The site on this target, a DUF1971 domain-containing protein from Alphaproteobacteria, poses a problem of mixed chemistry. Basic and acidic side chains lie among prolines, phenylalanines and leucines, on a surface built from loops, strands and a short helical stretch. A binder has to cover the nonpolar patches without leaving the charges beside them stranded. The binder here is an antibody Fv, numbered sequentially along each chain. Nothing has been tested at the bench, so all structures and binding effects are model predictions.

Target sequence: MPRWPEGLVAYRRSPEFTEDTIPGGLLKAHATKPGVWAKLHVLAGSLRFRDLQNGEELLLSEGVHPQIFPASLHEVEPCGPIRFFVEFYKPQ

Starting Fv: VH: DVQLQESGPGLVKPSQSLSLTCSVTGYSISSGAAWSWIRQFPGNKLEWMGYISVTGRINFNPSLKSRFSITRDTSKNQFFLKLNSVTTEDTATYYCTRVSEYTGAIDFWGQGTSVTVSS VL: DIQLTQTTSSLSASLGDRVTISCRASQDAFEFLNWYQQKPDGTVKLLIYYADNLASGVPSRFTASGSGRDYSLAISNLEQEDIATYFCQQDFSQTTTFGGGTKLEIK

This is the structural model for those sequences.
């Protein structure tokens, strides 16, 4: 399992999303911009996270999930009502 | 080596349905990318119509979703557009496209096929 | 939805010039902003993805930058083959949208 590199710093966060406002790009297979890691902050509800490289699924409940690595193919799907945002990280 | 080619009728009468096929070579449509239809109106305006993802999830432009459908046949390596109840305002060049799973951008476009809606 | 405005619909320049094409989003697009070239024969290719990353096979005289709502594409050392219409595209909102295009002519 890949581990978060030492020295990543948060540099941006998205608006809060709901099941009706989640970006279309997140609902299909995608990877982040080169050199960008991300955490999924689930504030309410649950978000299905599909790791498309390994064929695995996780159900992400309330909490902070450091699941997004550069070039790692994934998609997300809301499981009913959801509130979440994305926090973007890069090396210092 | 990835190529996309649109095919279908160039002329459709108002109130009928438009059906187009995209034939893909050099890449399996079940391999991770998403597949989309984009049209270009006279005057050059581009409009995204919708995509189908590798998992079969479909997302539509809300302006079209009651009339537009997208499907695929992985055994033929093809995907399809159907647009119901066409009017002259649906006259456009229709492109089938690949959306890269790695960049999120449209990295391959078909040649485009001109469709005229006229009596 | 995010609307994209390319305020310059056409421009003329000379061979060897540098030109800049602007794209303004109606709200922050978070660098999910791509650029495409459409040749006069209708063929379209990707130039730039994620605001500033050059796509494979695209000459280095194409560059791009931007963040928030303001994005630009620059073309240095203009060549005859750069005659085309240039479109920006955002993929941050649930409905992807395109700018209206900027037609480049070489005088």
């Amino acid at each position: 399992m890949p581990r978060w590199p030492e020295g990543l710093v948060a540099y941006r966060r998205s608006p809060e999303f709901t099941e009706d406002t989640i970006p279309g790009g997140l609902l299909k297979a995608h990877a982040t911009k080169p050199g960008v890691w991300a955490k999924l902050h689930v504030l309410a509800g649950s978000l299905r996270f599909r790791d498309l490289q390994n064929g695995e699924e996780l159900l992400l409940s309330e909490g902070v999930h450091p699941q997004i690595f550069p070039a790692s193919l994934h998609e997300v799907e809301p499981c009913g009502p959801i509130r979440f945002f994305v926090e973007f990280y890069k090396p210092q | 080596d990835v190529q996309l080619q649109e095919s279908g009728p160039g002329l459709v009468k108002p109130s009928q349905s438009l059906s187009l096929t995209c034939s893909v070579t050099g890449y399996s449509i079940s391999s991770g990318a998403a597949w989309s239809w984009i049209r270009q109106f006279p005057g050059n305006k581009l409009e995204w119509m919708g995509y189908i993802s590798v998992t079969g999830r479909i997302n539509f432009n809300p302006s079209l979703k009651s009339r537009f459908s997208i499907t695929r046949d992985t055994s033929k390596n093809q995907f399809f557009l159907k647009l119901n109840s066409v009017t002259t305002e649906d006259t456009a060049t229709y492109y089938c496209t690949r959306v890269s799973e790695y960049t999120g951008a449209i990295d391959f476009w078909g040649q485009g096929t001109s469709v005229t809606v006229s009596s | 939805d995010i609307q994209l405005t390319q305020t310059t619909s056409s421009l003329s320049a000379s061979l060897g010039d540098r030109v800049t094409i602007s794209c303004r989003a109606s709200q922050d697009a978070f660098e999910f902003l791509n650029w495409y070239q459409q040749k006069p024969d209708g063929t379209v290719k990707l130039l730039i993805y994620y605001a500033d990353n050059l796509a494979s096979g695209v000459p280095s005289r194409f560059t791009a930058s931007g963040s928030g709502r303001d994005y630009s594409l620059a073309i240095s050392n203009l060549e005859q083959e750069d005659i085309a219409t240039y479109f920006c595209q955002q993929d941050f909102s649930q409905t992807t949208t395109f700018g209206g295009g900027t037609k480049l002519e070489i005088k």

At the start, the heavy chain meets target G24, L27, K28, A29, L73, E75 and E77. The light chain covers the region from R12 to P23 and the A31 to P34 loop, and also reaches K28. Each trial modifies the parent, meaning the leading design at that point. Binder residues are labelled heavy-chain or light-chain, and unlabelled residues belong to the target.

Trial 1 combines heavy-chain T103S with light-chain E31D and D52Q. The threonine has no lasting contact with the target, the glutamate forms a salt bridge with R12, and the aspartate forms one with K33. Predicted binding is stronger, and this design becomes the parent. Light-chain D31 now pairs with both R12 and K33, light-chain Q52 rests against K33, and the serine stays uninvolved. Heavy-chain T55 loses its hydrogen bond to E75. The shorter acid may sit better between the basic residues, though its share of the gain is not isolated.

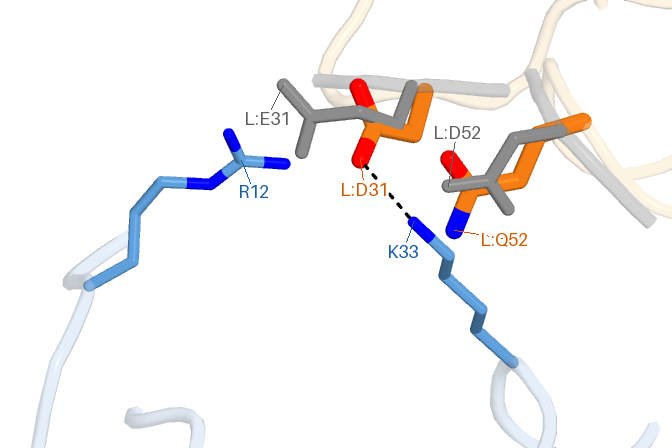
Light-chain E31D and D52Q with R12 and K33, coloured as in all close-ups: old side chains gray, new ones orange and target residues blue. Each close-up shows one of several predicted models, with close polar atoms joined by dashes; the discussion ignores those that don't recur across predictions.

Trial 2 makes heavy-chain S53V in CDR-H2, where the serine only grazes K28. Predicted binding comes out weaker, so the parent stays. The valine presses against K28, and the light chain gains contacts at G24 and G25. However, heavy-chain Y51 loses its hydrogen bond to the G24 backbone, and light-chain Y50 leaves T32 and P34. The branched side chain seems to shift the Fv, costing more than it adds.

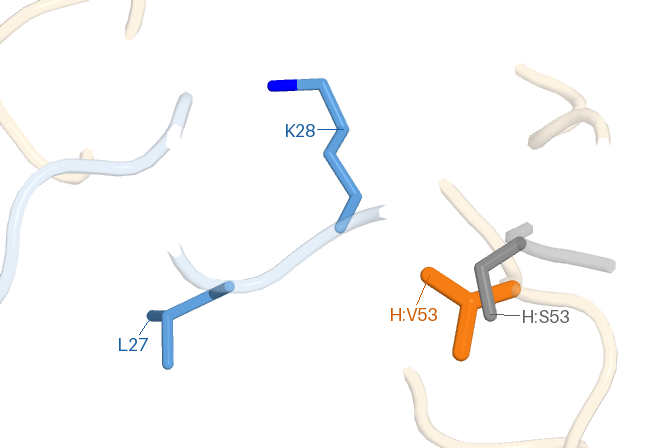
Heavy-chain S53V beside L27 and K28.

Trial 3 tests light-chain F92Y, on a CDR-L3 ring that lies against P15 and F17. Predicted binding is much weaker, and the substitution is dropped. The model cannot place the Fv reliably, so there are no new contacts to read. Tyrosine adds only a hydroxyl, which suggests that this nonpolar patch lacks either room or a hydrogen-bond partner for it.

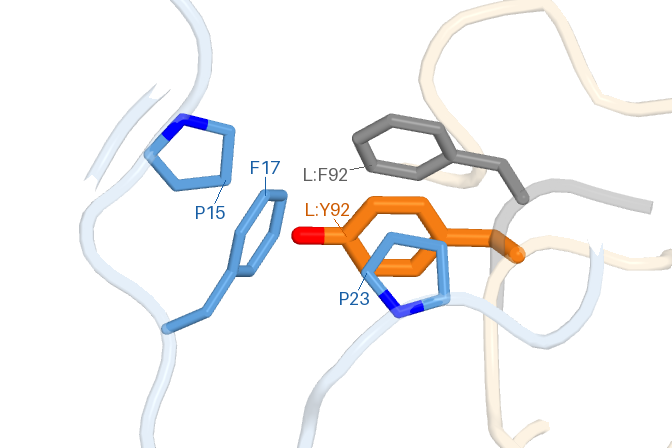
Light-chain F92Y with P15, F17 and P23.

In trial 4, heavy-chain V54S replaces a CDR-H2 valine that makes no consistent contact with the target. The result is much stronger predicted binding, and the serine is carried into a new parent. It makes no consistent contact either, so the contacts do not explain the gain. A small polar residue might suit an exposed position or the shape of the loop better than valine does.

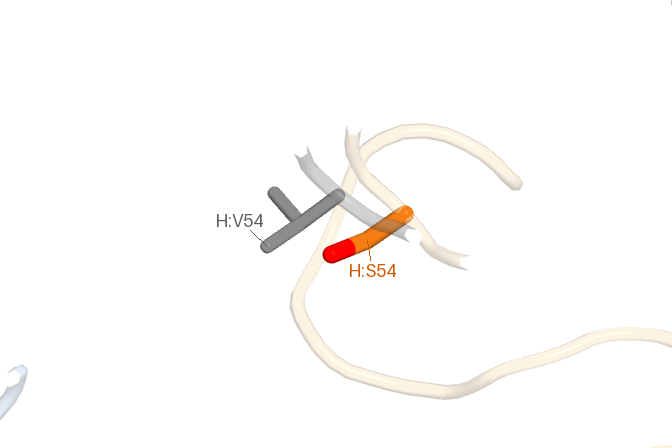
Heavy-chain V54S, with no target residue near enough to draw.

Trial 5 brings together heavy-chain N59D and light-chain D28R and F92H. The asparagine brushes G24, the aspartate pairs with R12, and the phenylalanine covers P15 and F17. Predicted binding is far weaker, and none of these is kept. No dependable complex emerges. Putting an arginine opposite R12 would turn attraction into repulsion, and histidine brings polarity to a nonpolar patch. Either could be responsible, as could the added heavy-chain acid.

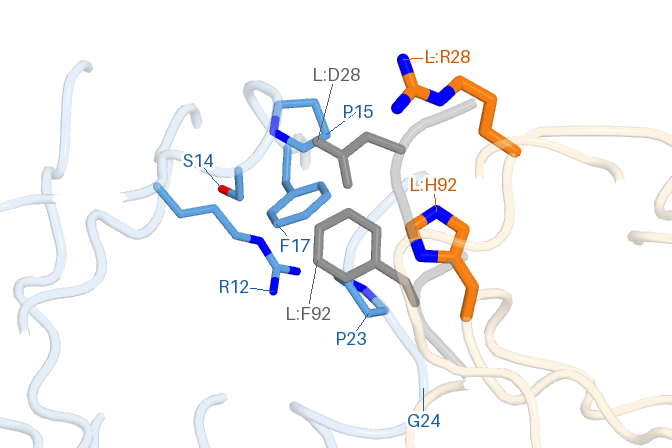
Light-chain F92H and D28R with R12, S14, P15, F17, P23 and G24.

Trial 6 changes CDR-L2 with light-chain Y50G and N53R. The tyrosine hydrogen-bonds to the A31 backbone and lies along T32, K33 and P34, while the asparagine touches P34. The pair makes predicted binding much weaker and is discarded. The docking is too uncertain to interpret. Glycine removes the ring that covers this loop and arginine adds positive charge near K33, both plausible costs.

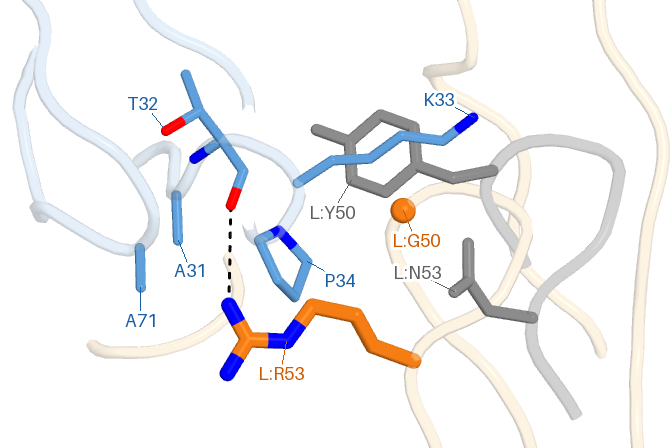
Light-chain Y50G and N53R near A31, T32, K33, P34 and A71.

Trial 7 pairs light-chain D31E with light-chain S93G. The aspartate bridges R12 and K33, and the serine skims P23 and G24. Predicted binding is weaker, leaving the parent unchanged. The glutamate keeps R12 but not K33, and the glycine is as marginal as the serine. Light-chain Y49 also loses P34, and light-chain Y50 loses T32. Together with trial 1, this hints that aspartate holds the K33 loop better than glutamate, although neither trial changes that position alone.

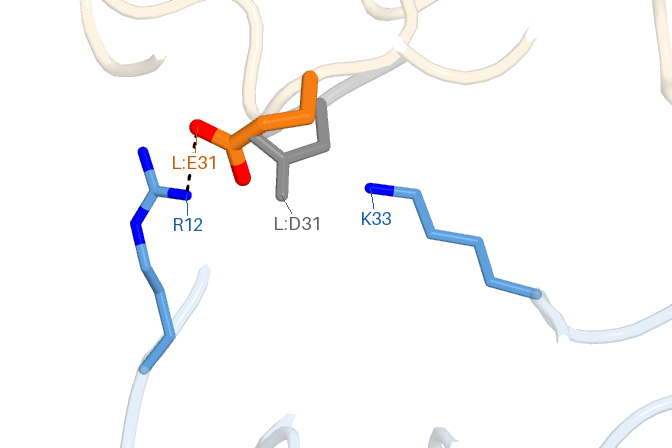
Light-chain D31E with R12 and K33.

Trial 8 makes heavy-chain Y102S and light-chain F92Y, altering the rings that rest on L73 and on P15 and F17, respectively. Much weaker binding is predicted, and both are set aside. The model finds no convincing arrangement of the complex. The light-chain substitution was already damaging alone in trial 3, so this says little about how much the heavy-chain tyrosine matters.

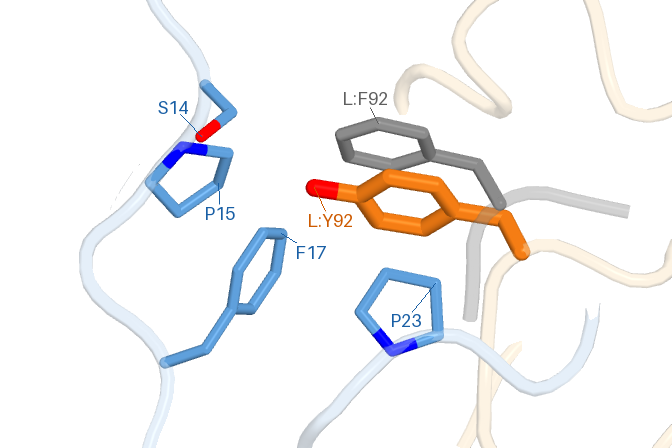
Light-chain F92Y with S14, P15, F17 and P23.

Trial 9 introduces heavy-chain A34G and R57K. The alanine sits against K28. The arginine forms a salt bridge with E77, hydrogen-bonds to the L27 and V76 backbones and leans on L27, despite the like charge of nearby R50. Predicted binding is far weaker, and the parent stands. The placement of the Fv becomes unreliable. Lysine keeps the charge but lacks arginine's spread of hydrogen-bond donors, while glycine removes a methyl group from beside K28, so both may contribute.

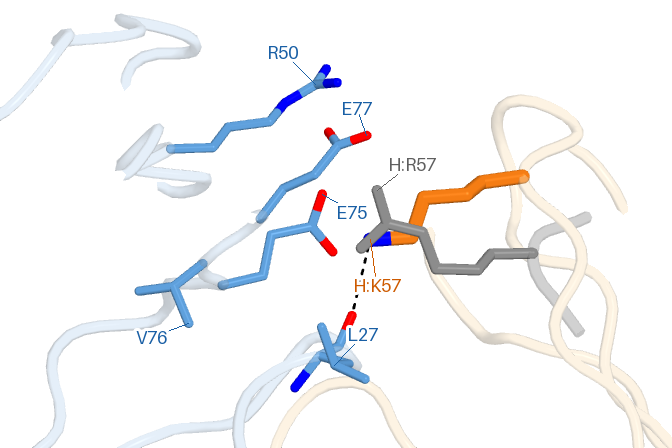
Heavy-chain R57K among L27, R50, E75, V76 and E77.

Trial 10 tries heavy-chain G32V, at a CDR-H1 glycine in slight contact with A29. With it, predicted binding is weaker, and it is not retained. The valine only brushes A29 and L73, and heavy-chain V99 gains contact with K28. These contacts offer no explanation, though the loop may need a backbone shape that glycine adopts more easily.

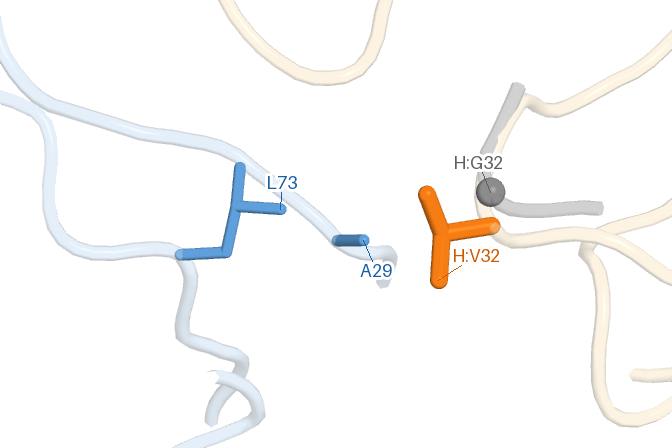
Heavy-chain G32V near A29 and L73.

Trial 11 applies heavy-chain Y51T and light-chain F30V. The tyrosine hydrogen-bonds to the G24 backbone and lies against K28, while the phenylalanine spans R12, R13, S14, P15 and F88. Predicted binding becomes much weaker, and neither substitution goes forward. No trustworthy structure results. Short branched side chains probably cannot reach across the surfaces these rings cover, but their separate costs are unknown.

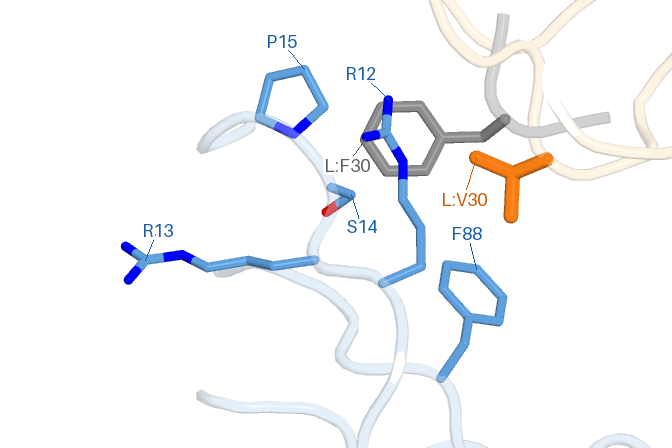
Light-chain F30V with R12, R13, S14, P15 and F88.

Trial 12 makes light-chain Q52D and Q94R. The first glutamine rests against K33, and the second lightly touches the stretch from D20 to G24. Predicted binding is stronger, and both pass into a new parent. Light-chain D52 restores its original salt bridge with K33, whereas the arginine remains peripheral. The light-chain Y50 backbone gains a hydrogen bond to K33, light-chain F92 reaches S14, and heavy-chain R57 pairs with E75 while losing its packing against L27. Better charge pairing at K33 is a plausible reason, but glutamine was also part of the gain in trial 1, so the acid does not appear essential.

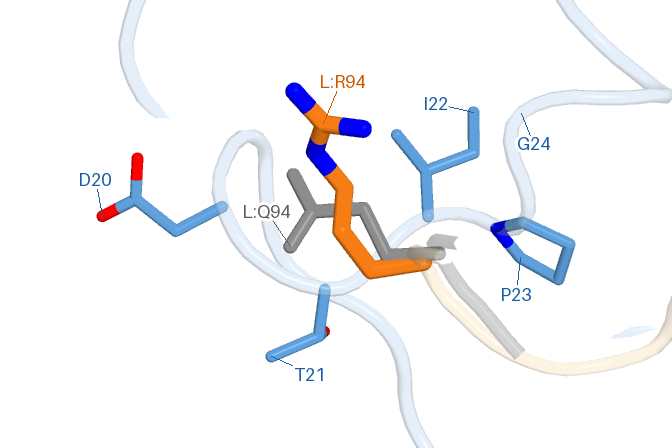
Light-chain Q94R beside D20, T21, I22, P23 and G24.

Trial 13 combines heavy-chain V99G and I106F with light-chain F32W. The valine grazes K28, the isoleucine has no persistent target contact, and the phenylalanine meets F88. The model predicts weaker binding, and the set is dropped. The tryptophan lies against G25, L26 and H30 instead of F88, and neither new heavy-chain residue engages the target. Heavy-chain Y102 takes over a backbone hydrogen bond to A31 from heavy-chain E101, which also loses A29. CDR-L3 gains contacts at I22 and G24 but gives up S14. The changed bulk appears to rearrange the interface into a poorer overall fit.

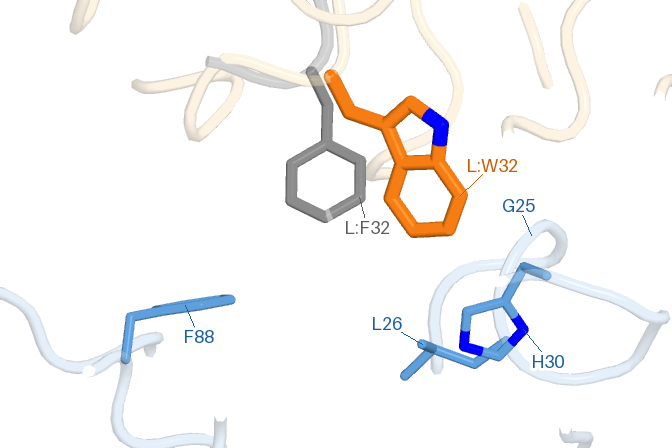
Light-chain F32W with G25, L26, H30 and F88.

Trial 14 is light-chain A51L, at a CDR-L2 alanine just within reach of K33. Predicted binding turns out much weaker, so the alanine stays. Leucine makes fuller contact with K33, but light-chain Y50 loses its hydrogen bonds to A31 and K33, and light-chain Y49 loses P34. The larger side chain probably wedges CDR-L2 away from the target loop.

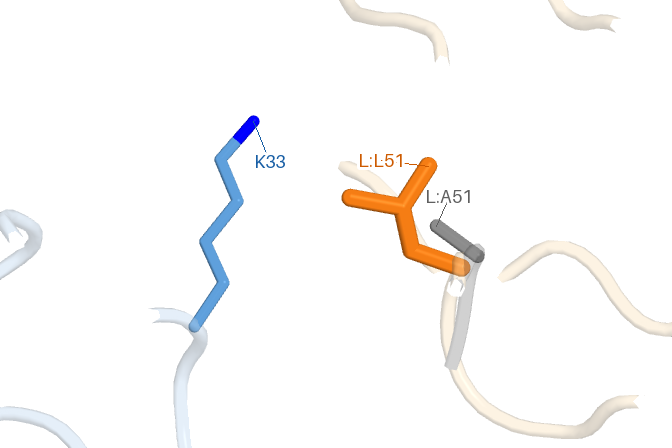
Light-chain A51L beside K33, with the old binder overlaid on the new pose.

Trial 15 makes heavy-chain E101T in CDR-H3. The glutamate lies against A29 and L73, and its backbone hydrogen-bonds to that of A31. Far weaker predicted binding follows, and the parent is kept. Threonine preserves the backbone bond but loses the packing on both sides. The glutamate has no salt bridge to lose, so its value may lie in the reach of its side chain, though a role for its charge is not excluded.

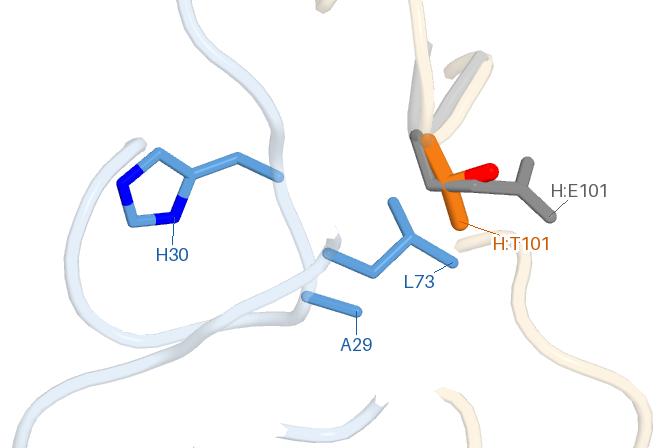
Heavy-chain E101T with A29, H30 and L73.

Trial 16 alters CDR-L1 with light-chain F30L and D31Y. The phenylalanine covers R12 through P15 and F88, and in this parent the aspartate pairs with K33. Predicted binding is much weaker, and neither is adopted. Leucine keeps R12, S14 and F88 but misses R13 and P15. The tyrosine hydrogen-bonds to the K33 backbone and touches K33, V36 and F88. Light-chain R94 gains a bond to the E19 backbone, while light-chain F92 loses S14. The new contacts apparently fail to make up for the lost salt bridge and the reduced coverage.

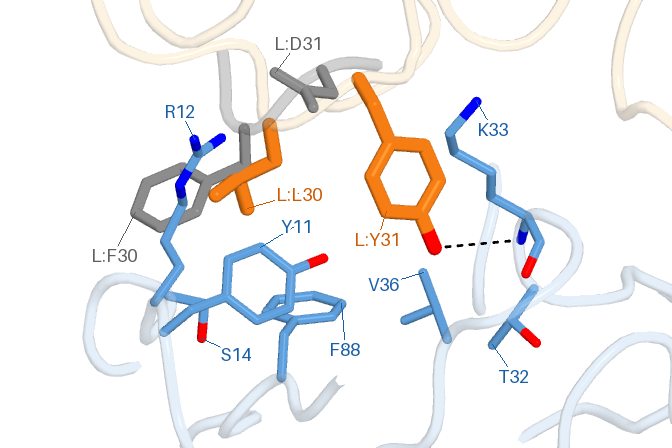
Light-chain F30L and D31Y with Y11, R12, S14, T32, K33, V36 and F88.

The best design overall is the one from trial 12, with a confidently modelled interface and much stronger predicted binding than the start. It carries heavy-chain V54S and T103S and light-chain E31D and Q94R, with light-chain position 52 back at its original aspartate.

Final Fv: VH: DVQLQESGPGLVKPSQSLSLTCSVTGYSISSGAAWSWIRQFPGNKLEWMGYISSTGRINFNPSLKSRFSITRDTSKNQFFLKLNSVTTEDTATYYCTRVSEYSGAIDFWGQGTSVTVSS VL: DIQLTQTTSSLSASLGDRVTISCRASQDAFDFLNWYQQKPDGTVKLLIYYADNLASGVPSRFTASGSGRDYSLAISNLEQEDIATYFCQQDFSRTTTFGGGTKLEIK

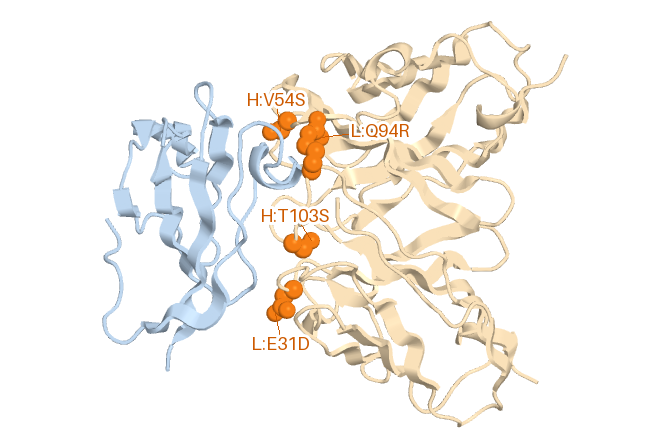
The whole final complex, with the target pale blue, the binder pale orange and side chains that differ from the start as orange spheres.

For this target, the predictions favor aromatic rings over the nonpolar surfaces, with acids beside the basic residues. Light-chain F30, F32 and F92 cover the patch formed by P15, F17 and F88, light-chain Y50 holds the A31 to K33 loop, and heavy-chain Y51 meets G24 and K28. Aspartates at light-chain 28, 31 and 52 answer R12 and K33, and heavy-chain R57 pairs with E75. Most of these preferences rest on modelled contacts and combined substitutions.

The clearest evidence comes from single substitutions, which favor phenylalanine at light-chain 92, the long glutamate at heavy-chain 101 against A29 and L73, and serine over valine at heavy-chain 54. They also favor small residues at light-chain 51 and heavy-chain 32 and 53, where added bulk weakens predicted binding even as it adds contact. The predictions argue against polar groups on the ring facing P15 and F17 and, less directly, against trimming the interface aromatics or placing positive charge opposite R12 and K33.